Scientist: The target is the CRISPR-associated endoribonuclease Cas2 from Fretibacterium: MPGIVHVLAYDIHDDRRRRRMAKLMEGRATRVQESVFETCQTKKQVMELIRDSLPFLNPSEGDSLRAYRVCADCMRHFQTVGGERIDWESALILH

The starting nanobody, numbered sequentially along its chain, is: EVQLVESGGGLVQPGGSLRLSCAASGFTLSNAVMAWFRQAPGKEREGVSGIDAGSGRTYYADSVKGRFTISSDNAKNTVYLQMNSLRPEDTAVYYCARALVYVEGDLDTFLFAYWGKGTLVTVSS

Colleague: Every structure and binding effect we discuss is computed, not measured.

Scientist: The first candidate makes L100V and V103Y in the binder's CDR3 loop. Leu100 touches target Leu57 and Pro59 and pairs backbones with Leu65, while Val103 touches target Met47, Ile50 and Ala67. Are these substitutions beneficial?

Colleague: Yes, they are predicted to help, and both carry forward. Val100 keeps the same contacts. Tyr103 also reaches target His6, Lys43 and Arg69, hydrogen-bonding to His6. Filling this space between helix and strands probably outweighs binder Glu104's lost hydrogen bonds, though neither substitution is tested alone.

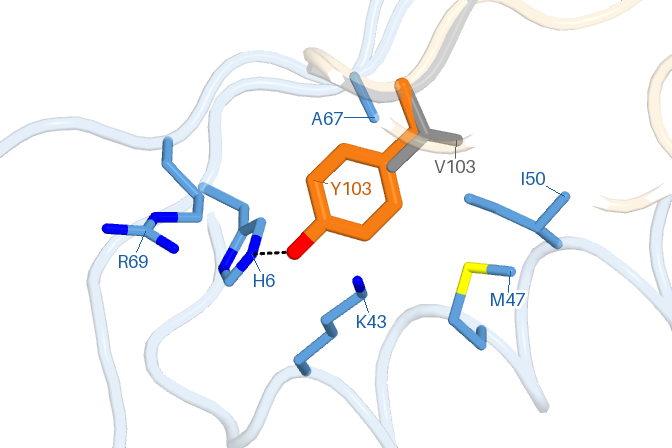
V103Y near target His6, Met47 and Ile50, with the old side chain gray, the new one orange and target residues blue. Each close-up shows one of several predicted models, with close polar atoms joined by dashes; the text follows the consensus of the predictions, so the two can differ.

Scientist: Binder Val101 touches target Ile50 and Leu65, and binder Phe110 lies against the target helix at Met47, Ile50, Arg51 and Leu54. Is V101I with F110D a downgrade from the best design so far?

Colleague: Yes, a predicted downgrade. Ile101 adds target Leu54 and Leu57, while Asp110 trades the ring's packing for a salt bridge to Arg51. Either extra bulk at 101 or a poorly suited aspartate could be responsible.

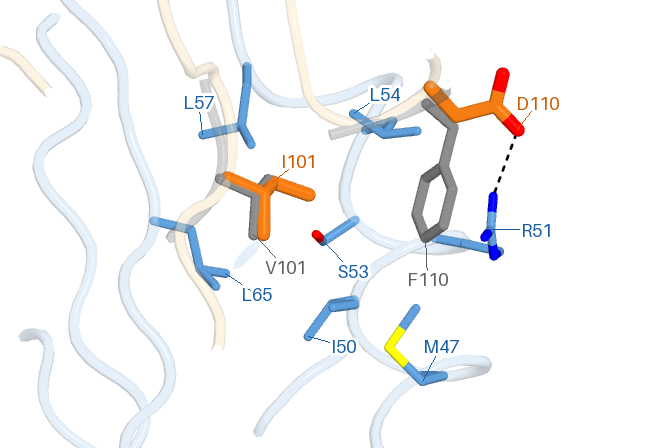
V101I and F110D near target Ile50, Arg51, Leu54 and Leu65.

Scientist: Binder Tyr102 makes backbone hydrogen bonds with target Leu65 and Ala67 and touches Arg66 and Tyr68. Binder Glu104 only grazes Ala67. Can I order Y102F with E104D without worrying about losing binding?

Colleague: No, predicted binding drops sharply. The nanobody cannot be placed reliably, so there are no contacts to explain why such conservative changes cost so much.

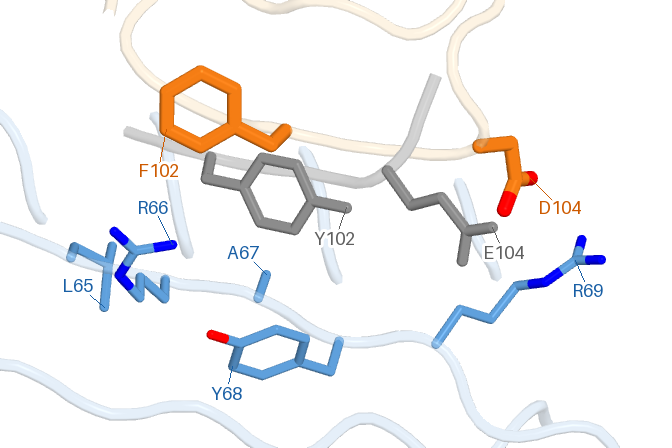
Y102F and E104D beside target Leu65 through Arg69.

Scientist: Would V101S, replacing the valine against target Ile50 and Leu65, make the binder better?

Colleague: Probably not; it looks far worse in the prediction. Ser101 retains only Leu65. A small polar side chain likely covers this hydrophobic patch poorly.

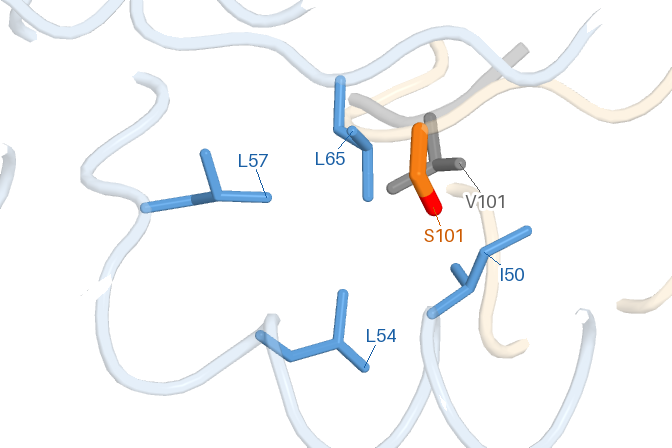
V101S near target Ile50, Leu54, Leu57 and Leu65.

Scientist: Further along CDR3, Leu111 touches target Met47, and Ala113 touches target Pro59. Can L111G with A113G be regarded as beneficial?

Colleague: No, it is predicted to be severely detrimental, with no dependable bound arrangement. Two glycines remove side-chain packing and may leave the loop too flexible.

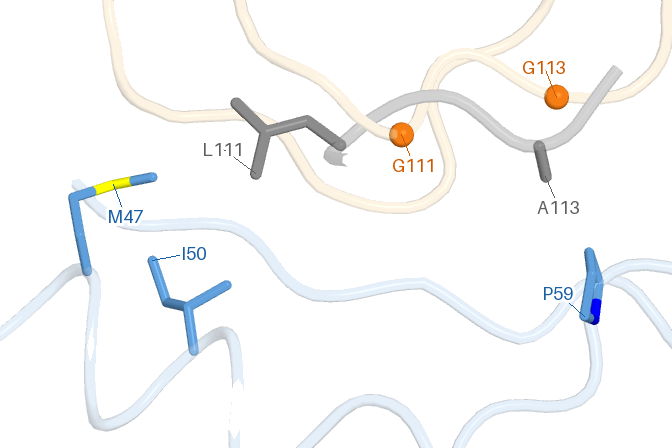
L111G and A113G with target Met47, Ile50 and Pro59.

Scientist: Binder Val100 rests on target Leu57 and Pro59, while binder Asp106 forms a salt bridge with target Lys43 and touches Met47. Should V100Y with D106E be considered a downgrade?

Colleague: No, a computed upgrade, and both stay. Tyr100 keeps valine's contacts, and Glu106 keeps its bridge while also packing against Lys43. A few contacts elsewhere disappear. The larger ring or the longer acid may fit better, but their effects cannot be separated.

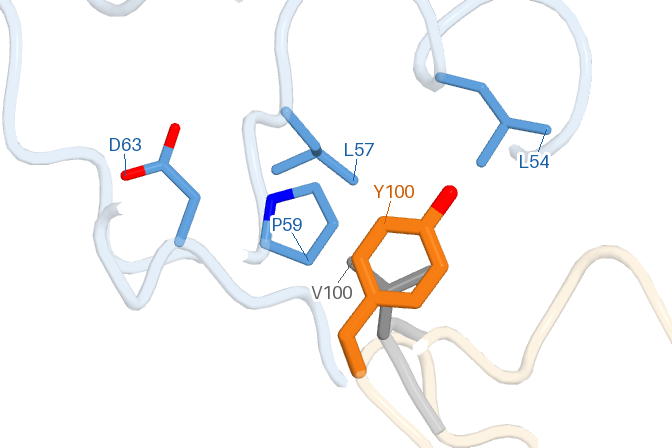
V100Y near target Leu54, Leu57 and Pro59.

Scientist: Binder Tyr103 now sits among target His6, Lys43, Val46, Met47, Ile50 and Ala67, and binder Phe110 covers Met47, Arg51 and Leu54. Can I order Y103E with F110V and expect to keep binding?

Colleague: No, binding is expected to fall steeply, and no trustworthy complex emerges. Both rings go, and putting a charge into tyrosine's largely nonpolar pocket is plausibly costly.

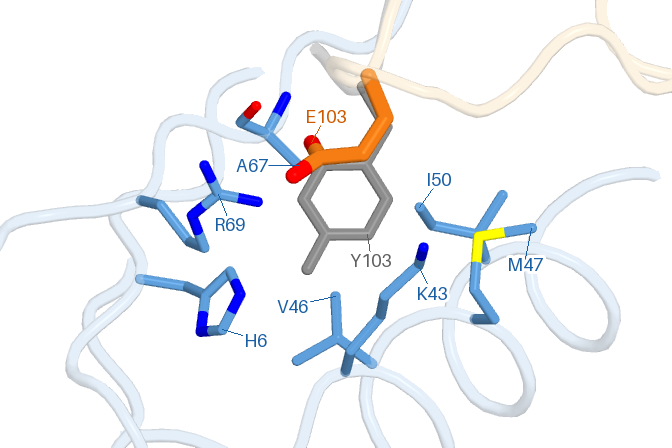
Y103E laid onto the earlier design's pose, near target His6, Met47 and Ile50.

Scientist: Binder Leu111 now just brushes target Ile50. Binder Tyr114 rests on target Pro59 and hydrogen-bonds to its backbone. Would L111E with Y114G improve things?

Colleague: Probably not; the prediction is much worse. Glu111 only skims target Leu54, and Gly114 has no lasting contact. Despite new contacts elsewhere, binder Val101 and Phe110 lose packing, suggesting that the loop sits less well.

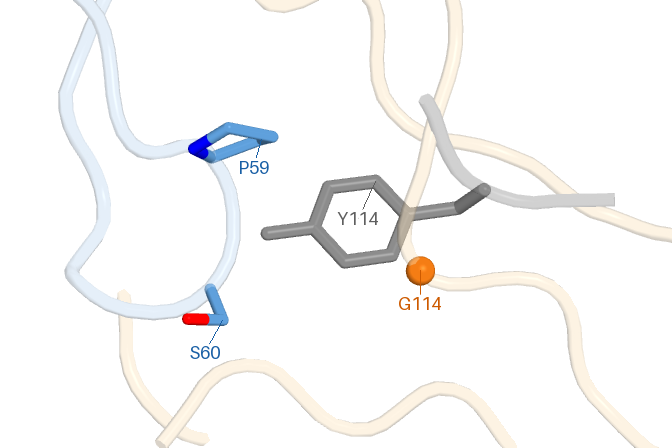
Y114G beside target Pro59 and Ser60.

Scientist: Y103V alone restores the starting valine where tyrosine bonds to target His6 and fills the neighboring pocket. Is that beneficial?

Colleague: No, it is modelled as detrimental. Val103 touches only target Met47. This isolates tyrosine's advantage, which likely comes from its reach and hydrogen bond.

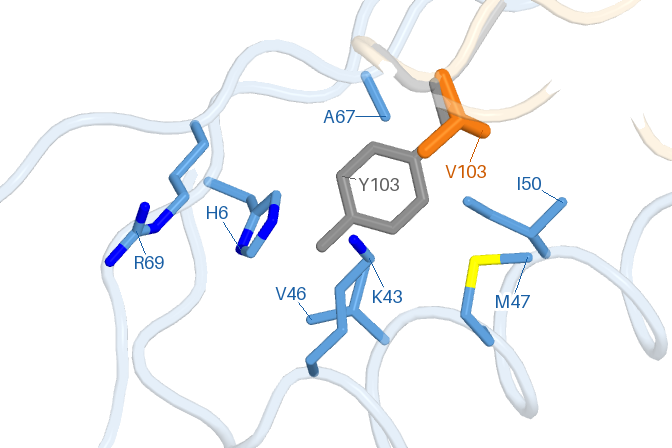
Y103V among target His6, Val46, Met47 and Ile50.

Scientist: Binder Tyr102 lies over target Arg66 and Tyr68, and binder Tyr114 holds target Pro59. Is Y102V with Y114R a step down?

Colleague: No, a predicted step up, and both are kept. Val102 loses Tyr68 but preserves the backbone bonds to target Leu65 and Ala67. Arg114 hydrogen-bonds to the backbones of target Pro59 and Ser60, and binder Tyr100 and Val101 gain packing. Valine's preference for strands or arginine's hydrogen-bond donors could explain the gain.

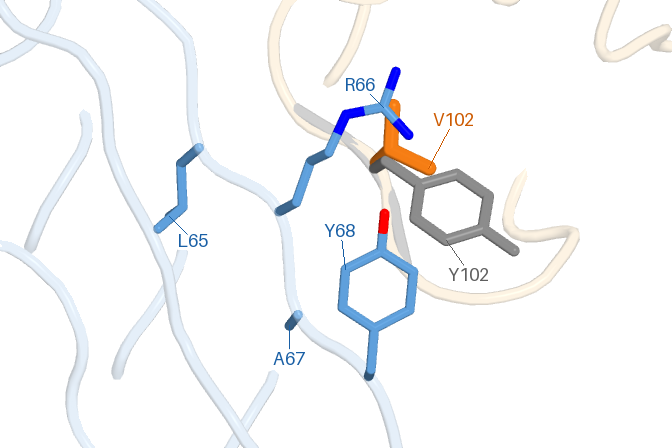
Y102V alongside target Leu65, Arg66, Ala67 and Tyr68.

Scientist: Can I safely order Y103R, replacing the ring between target His6, Met47 and Ile50?

Colleague: No, expect a large loss of binding, with no reliable placement. Arginine probably fits the nonpolar pocket badly and brings positive charge near target Lys43.

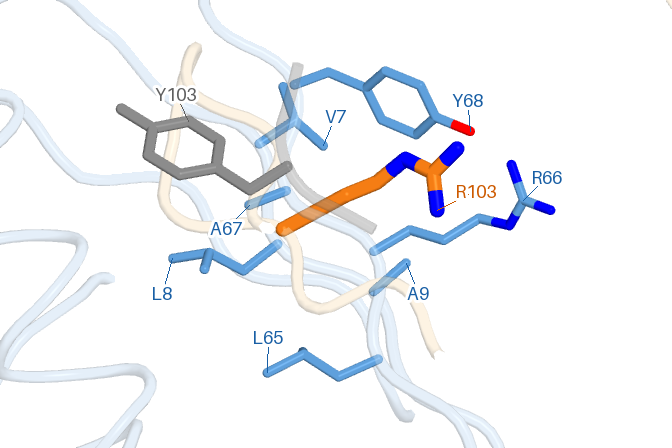
Y103R laid onto the earlier design's pose, with target Val7 through Ala9 and Leu65 through Tyr68.

Scientist: Val33 in CDR1 scarcely meets target Arg66, while binder Tyr103 fills the pocket by target His6. Would V33I with Y103W make a better binder?

Colleague: Probably not; it is computed to be far worse. Ile33 makes no consistent contact, yet Trp103 keeps all of tyrosine's partners, including the hydrogen bond. The contacts do not explain this loss.

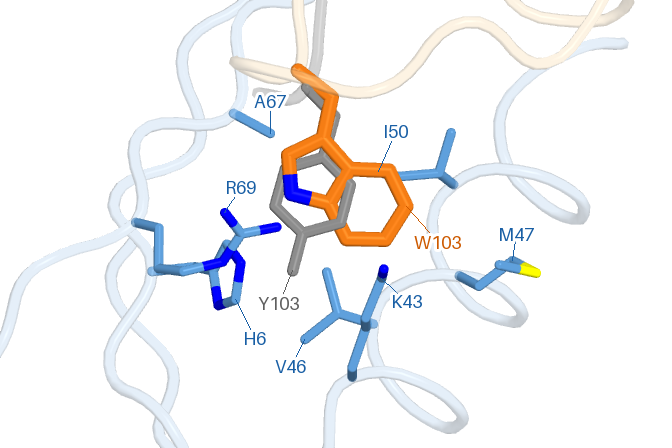
Y103W among target His6, Lys43, Met47 and Ile50.

Scientist: Binder Val101 touches target Ile50 and Leu65. Does V101L benefit engagement?

Colleague: No, it is predicted to do substantial harm, leaving the binding position uncertain. With serine also failing, valine's particular size and shape seem to matter.

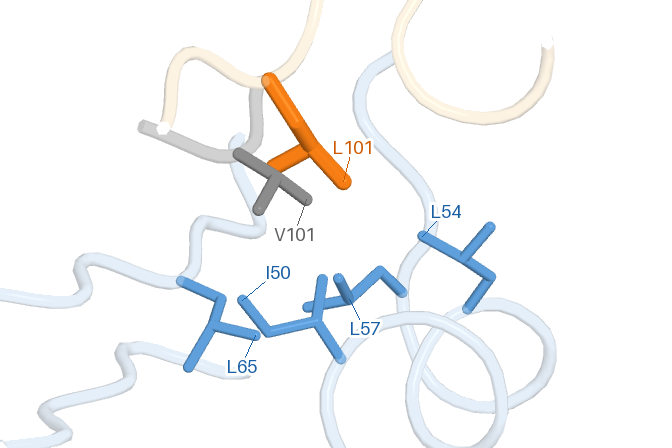
V101L near target Ile50, Leu54 and Leu65.

Scientist: Binder Phe110 still covers target Met47, Arg51 and Leu54. Is F110E a downgrade from the best design so far?

Colleague: No, a predicted upgrade, so it carries forward. Glu110 keeps packing against Arg51 and Leu54, and both it and binder Asp108 form salt bridges with Arg51. A polar residue may suit this charged part of the helix, whether or not the bridge is decisive. The earlier aspartate was shorter and came with V101I.

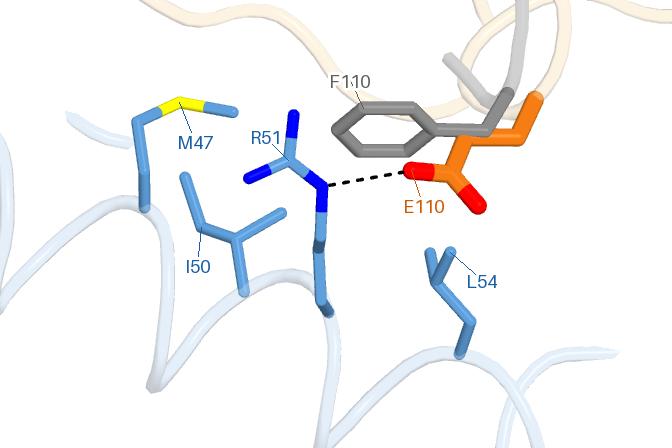
F110E beside target Met47, Arg51 and Leu54.

Scientist: Binder Tyr100 touches target Leu54, Leu57 and Pro59, and binder Tyr103 bonds to target His6. Can I order Y100W with Y103V without risking binding?

Colleague: No, modelled binding falls greatly. Trp100 keeps the same partners, but Val103 retains only target Met47 and Ile50, and binder Glu104 loses a salt bridge to target Arg69. Y103V alone did less harm in an earlier design, so tryptophan may add a penalty.

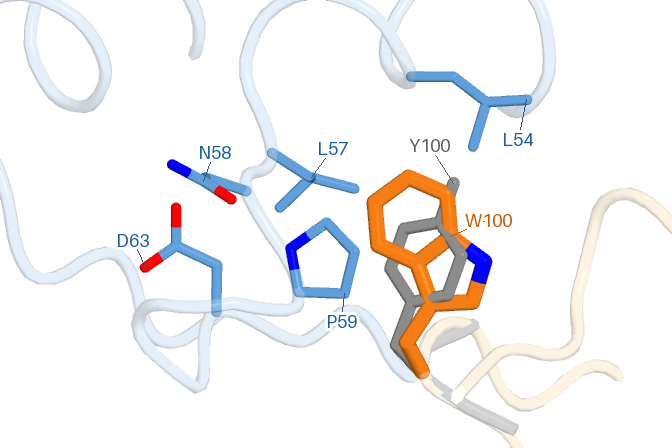
Y100W near target Leu54, Leu57 and Pro59.

Scientist: Binder Val102 pairs with the target strand and touches its Arg66, next to binder Tyr103 in the pocket. Would reverting both, with V102Y and Y103V, be better?

Colleague: Probably not; the prediction is worse. Tyr102 regains target Tyr68, but Val103 again reaches only Met47 and Ile50, and binder Glu104's bridge disappears. A ring at 102 apparently cannot replace one at 103.

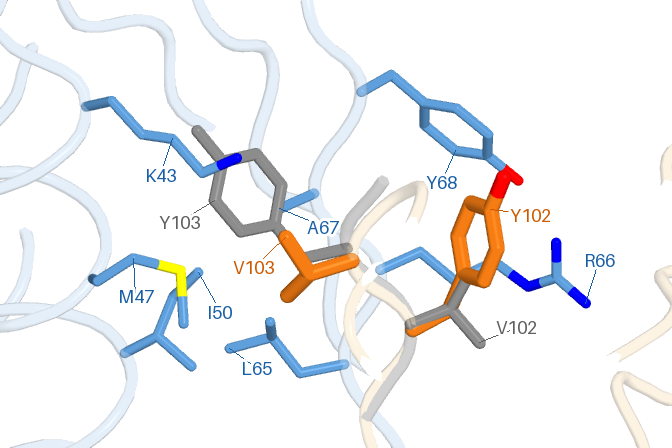
V102Y and Y103V with target Met47, Ile50, Arg66 and Tyr68.

Scientist: Binder Tyr100 spans target Leu54, Leu57 and Pro59, while binder Leu111 lightly brushes Ile50 and Leu54. Is Y100S with L111Y beneficial?

Colleague: No, it is computed to be detrimental. Ser100 keeps its backbone bond and Pro59 but loses Leu54 and Leu57. Tyr111 settles against Ile50, which probably cannot offset that loss and reduced contact with target Met47 and Arg51.

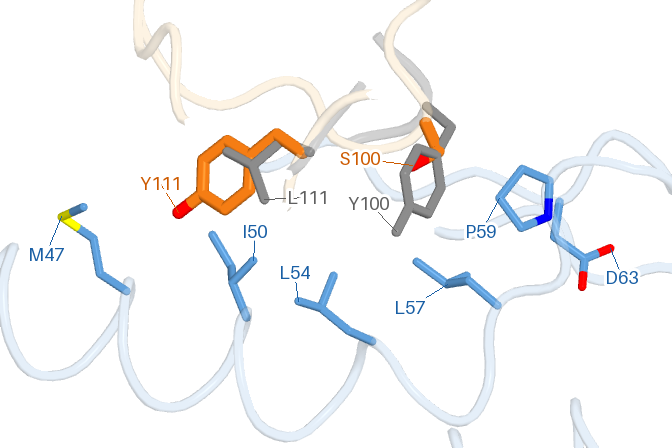
Y100S and L111Y near target Ile50, Leu54, Leu57 and Pro59.

Scientist: Binder Glu110 bridges to target Arg51 and touches Leu54. Should E110N count as a downgrade?

Colleague: No, essentially a lateral move in the prediction, so Glu110 stays. Asn110 merely grazes Leu54, suggesting that this salt bridge is dispensable.

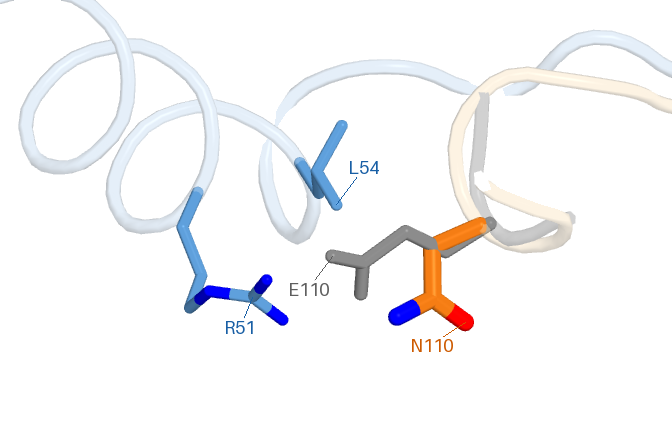
E110N beside target Arg51 and Leu54.

Scientist: Y100R with L111D replaces the ring on target Leu54, Leu57 and Pro59 and the leucine skimming Ile50 and Leu54. Can I order it without losing binding?

Colleague: No, predicted binding drops heavily, and no convincing complex forms. Charges beside this hydrophobic surface are probably unfavorable, though either substitution could dominate.

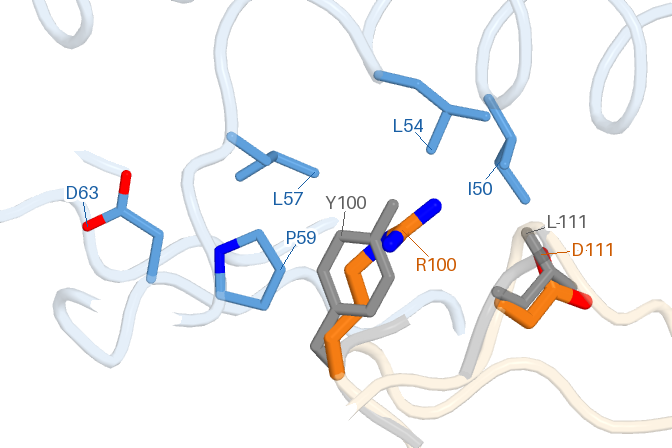
Y100R and L111D laid onto the earlier design's pose, near target Ile50, Leu54, Leu57 and Pro59.

Scientist: Which design is best overall?

Colleague: The one carrying L100Y, Y102V, V103Y, D106E, F110E and Y114R. It is predicted to be far better than the start, with a confidently modelled interface: EVQLVESGGGLVQPGGSLRLSCAASGFTLSNAVMAWFRQAPGKEREGVSGIDAGSGRTYYADSVKGRFTISSDNAKNTVYLQMNSLRPEDTAVYYCARAYVVYEGELDTELFARWGKGTLVTVSS

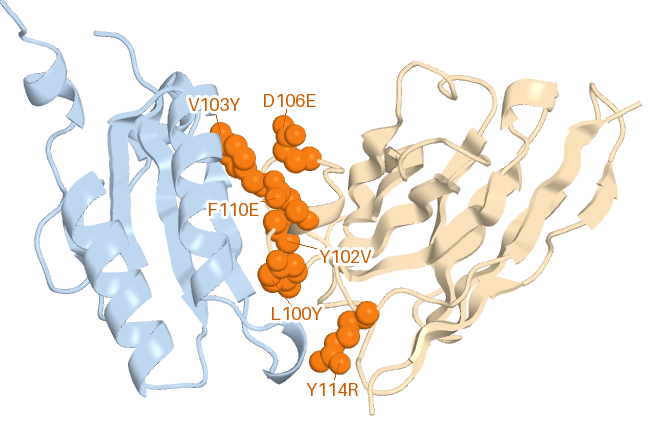
The final complex, with the target pale blue, the binder pale orange and side chains that differ from the start as orange spheres.

Scientist: What does this target want from a binder?

Colleague: The predictions favor a CDR3 whose positions 100 and 102 pair backbones with target Leu65 and Ala67. The clearest side-chain preferences are binder Val101 against Leu65, and binder Tyr103 filling the pocket by target His6, Met47 and Ile50. Paired substitutions also support tyrosine at 100 over target Leu54, Leu57 and Pro59, valine at 102, and arginine at 114 bonding to the Pro59 backbone.

Around that core, binder Glu104 meets target Arg69, Glu106 meets target Lys43, and Asp108 and Glu110 meet target Arg51, although neutral asparagine serves about as well at 110.

The predictions argue against serine or leucine at 101 and valine or arginine at 103. Less certainly, because the changes came in pairs, they disfavor serine or arginine at 100, glutamate at 103, tryptophan at either, and glycines or acids at binder positions 111, 113 and 114 where these were tried.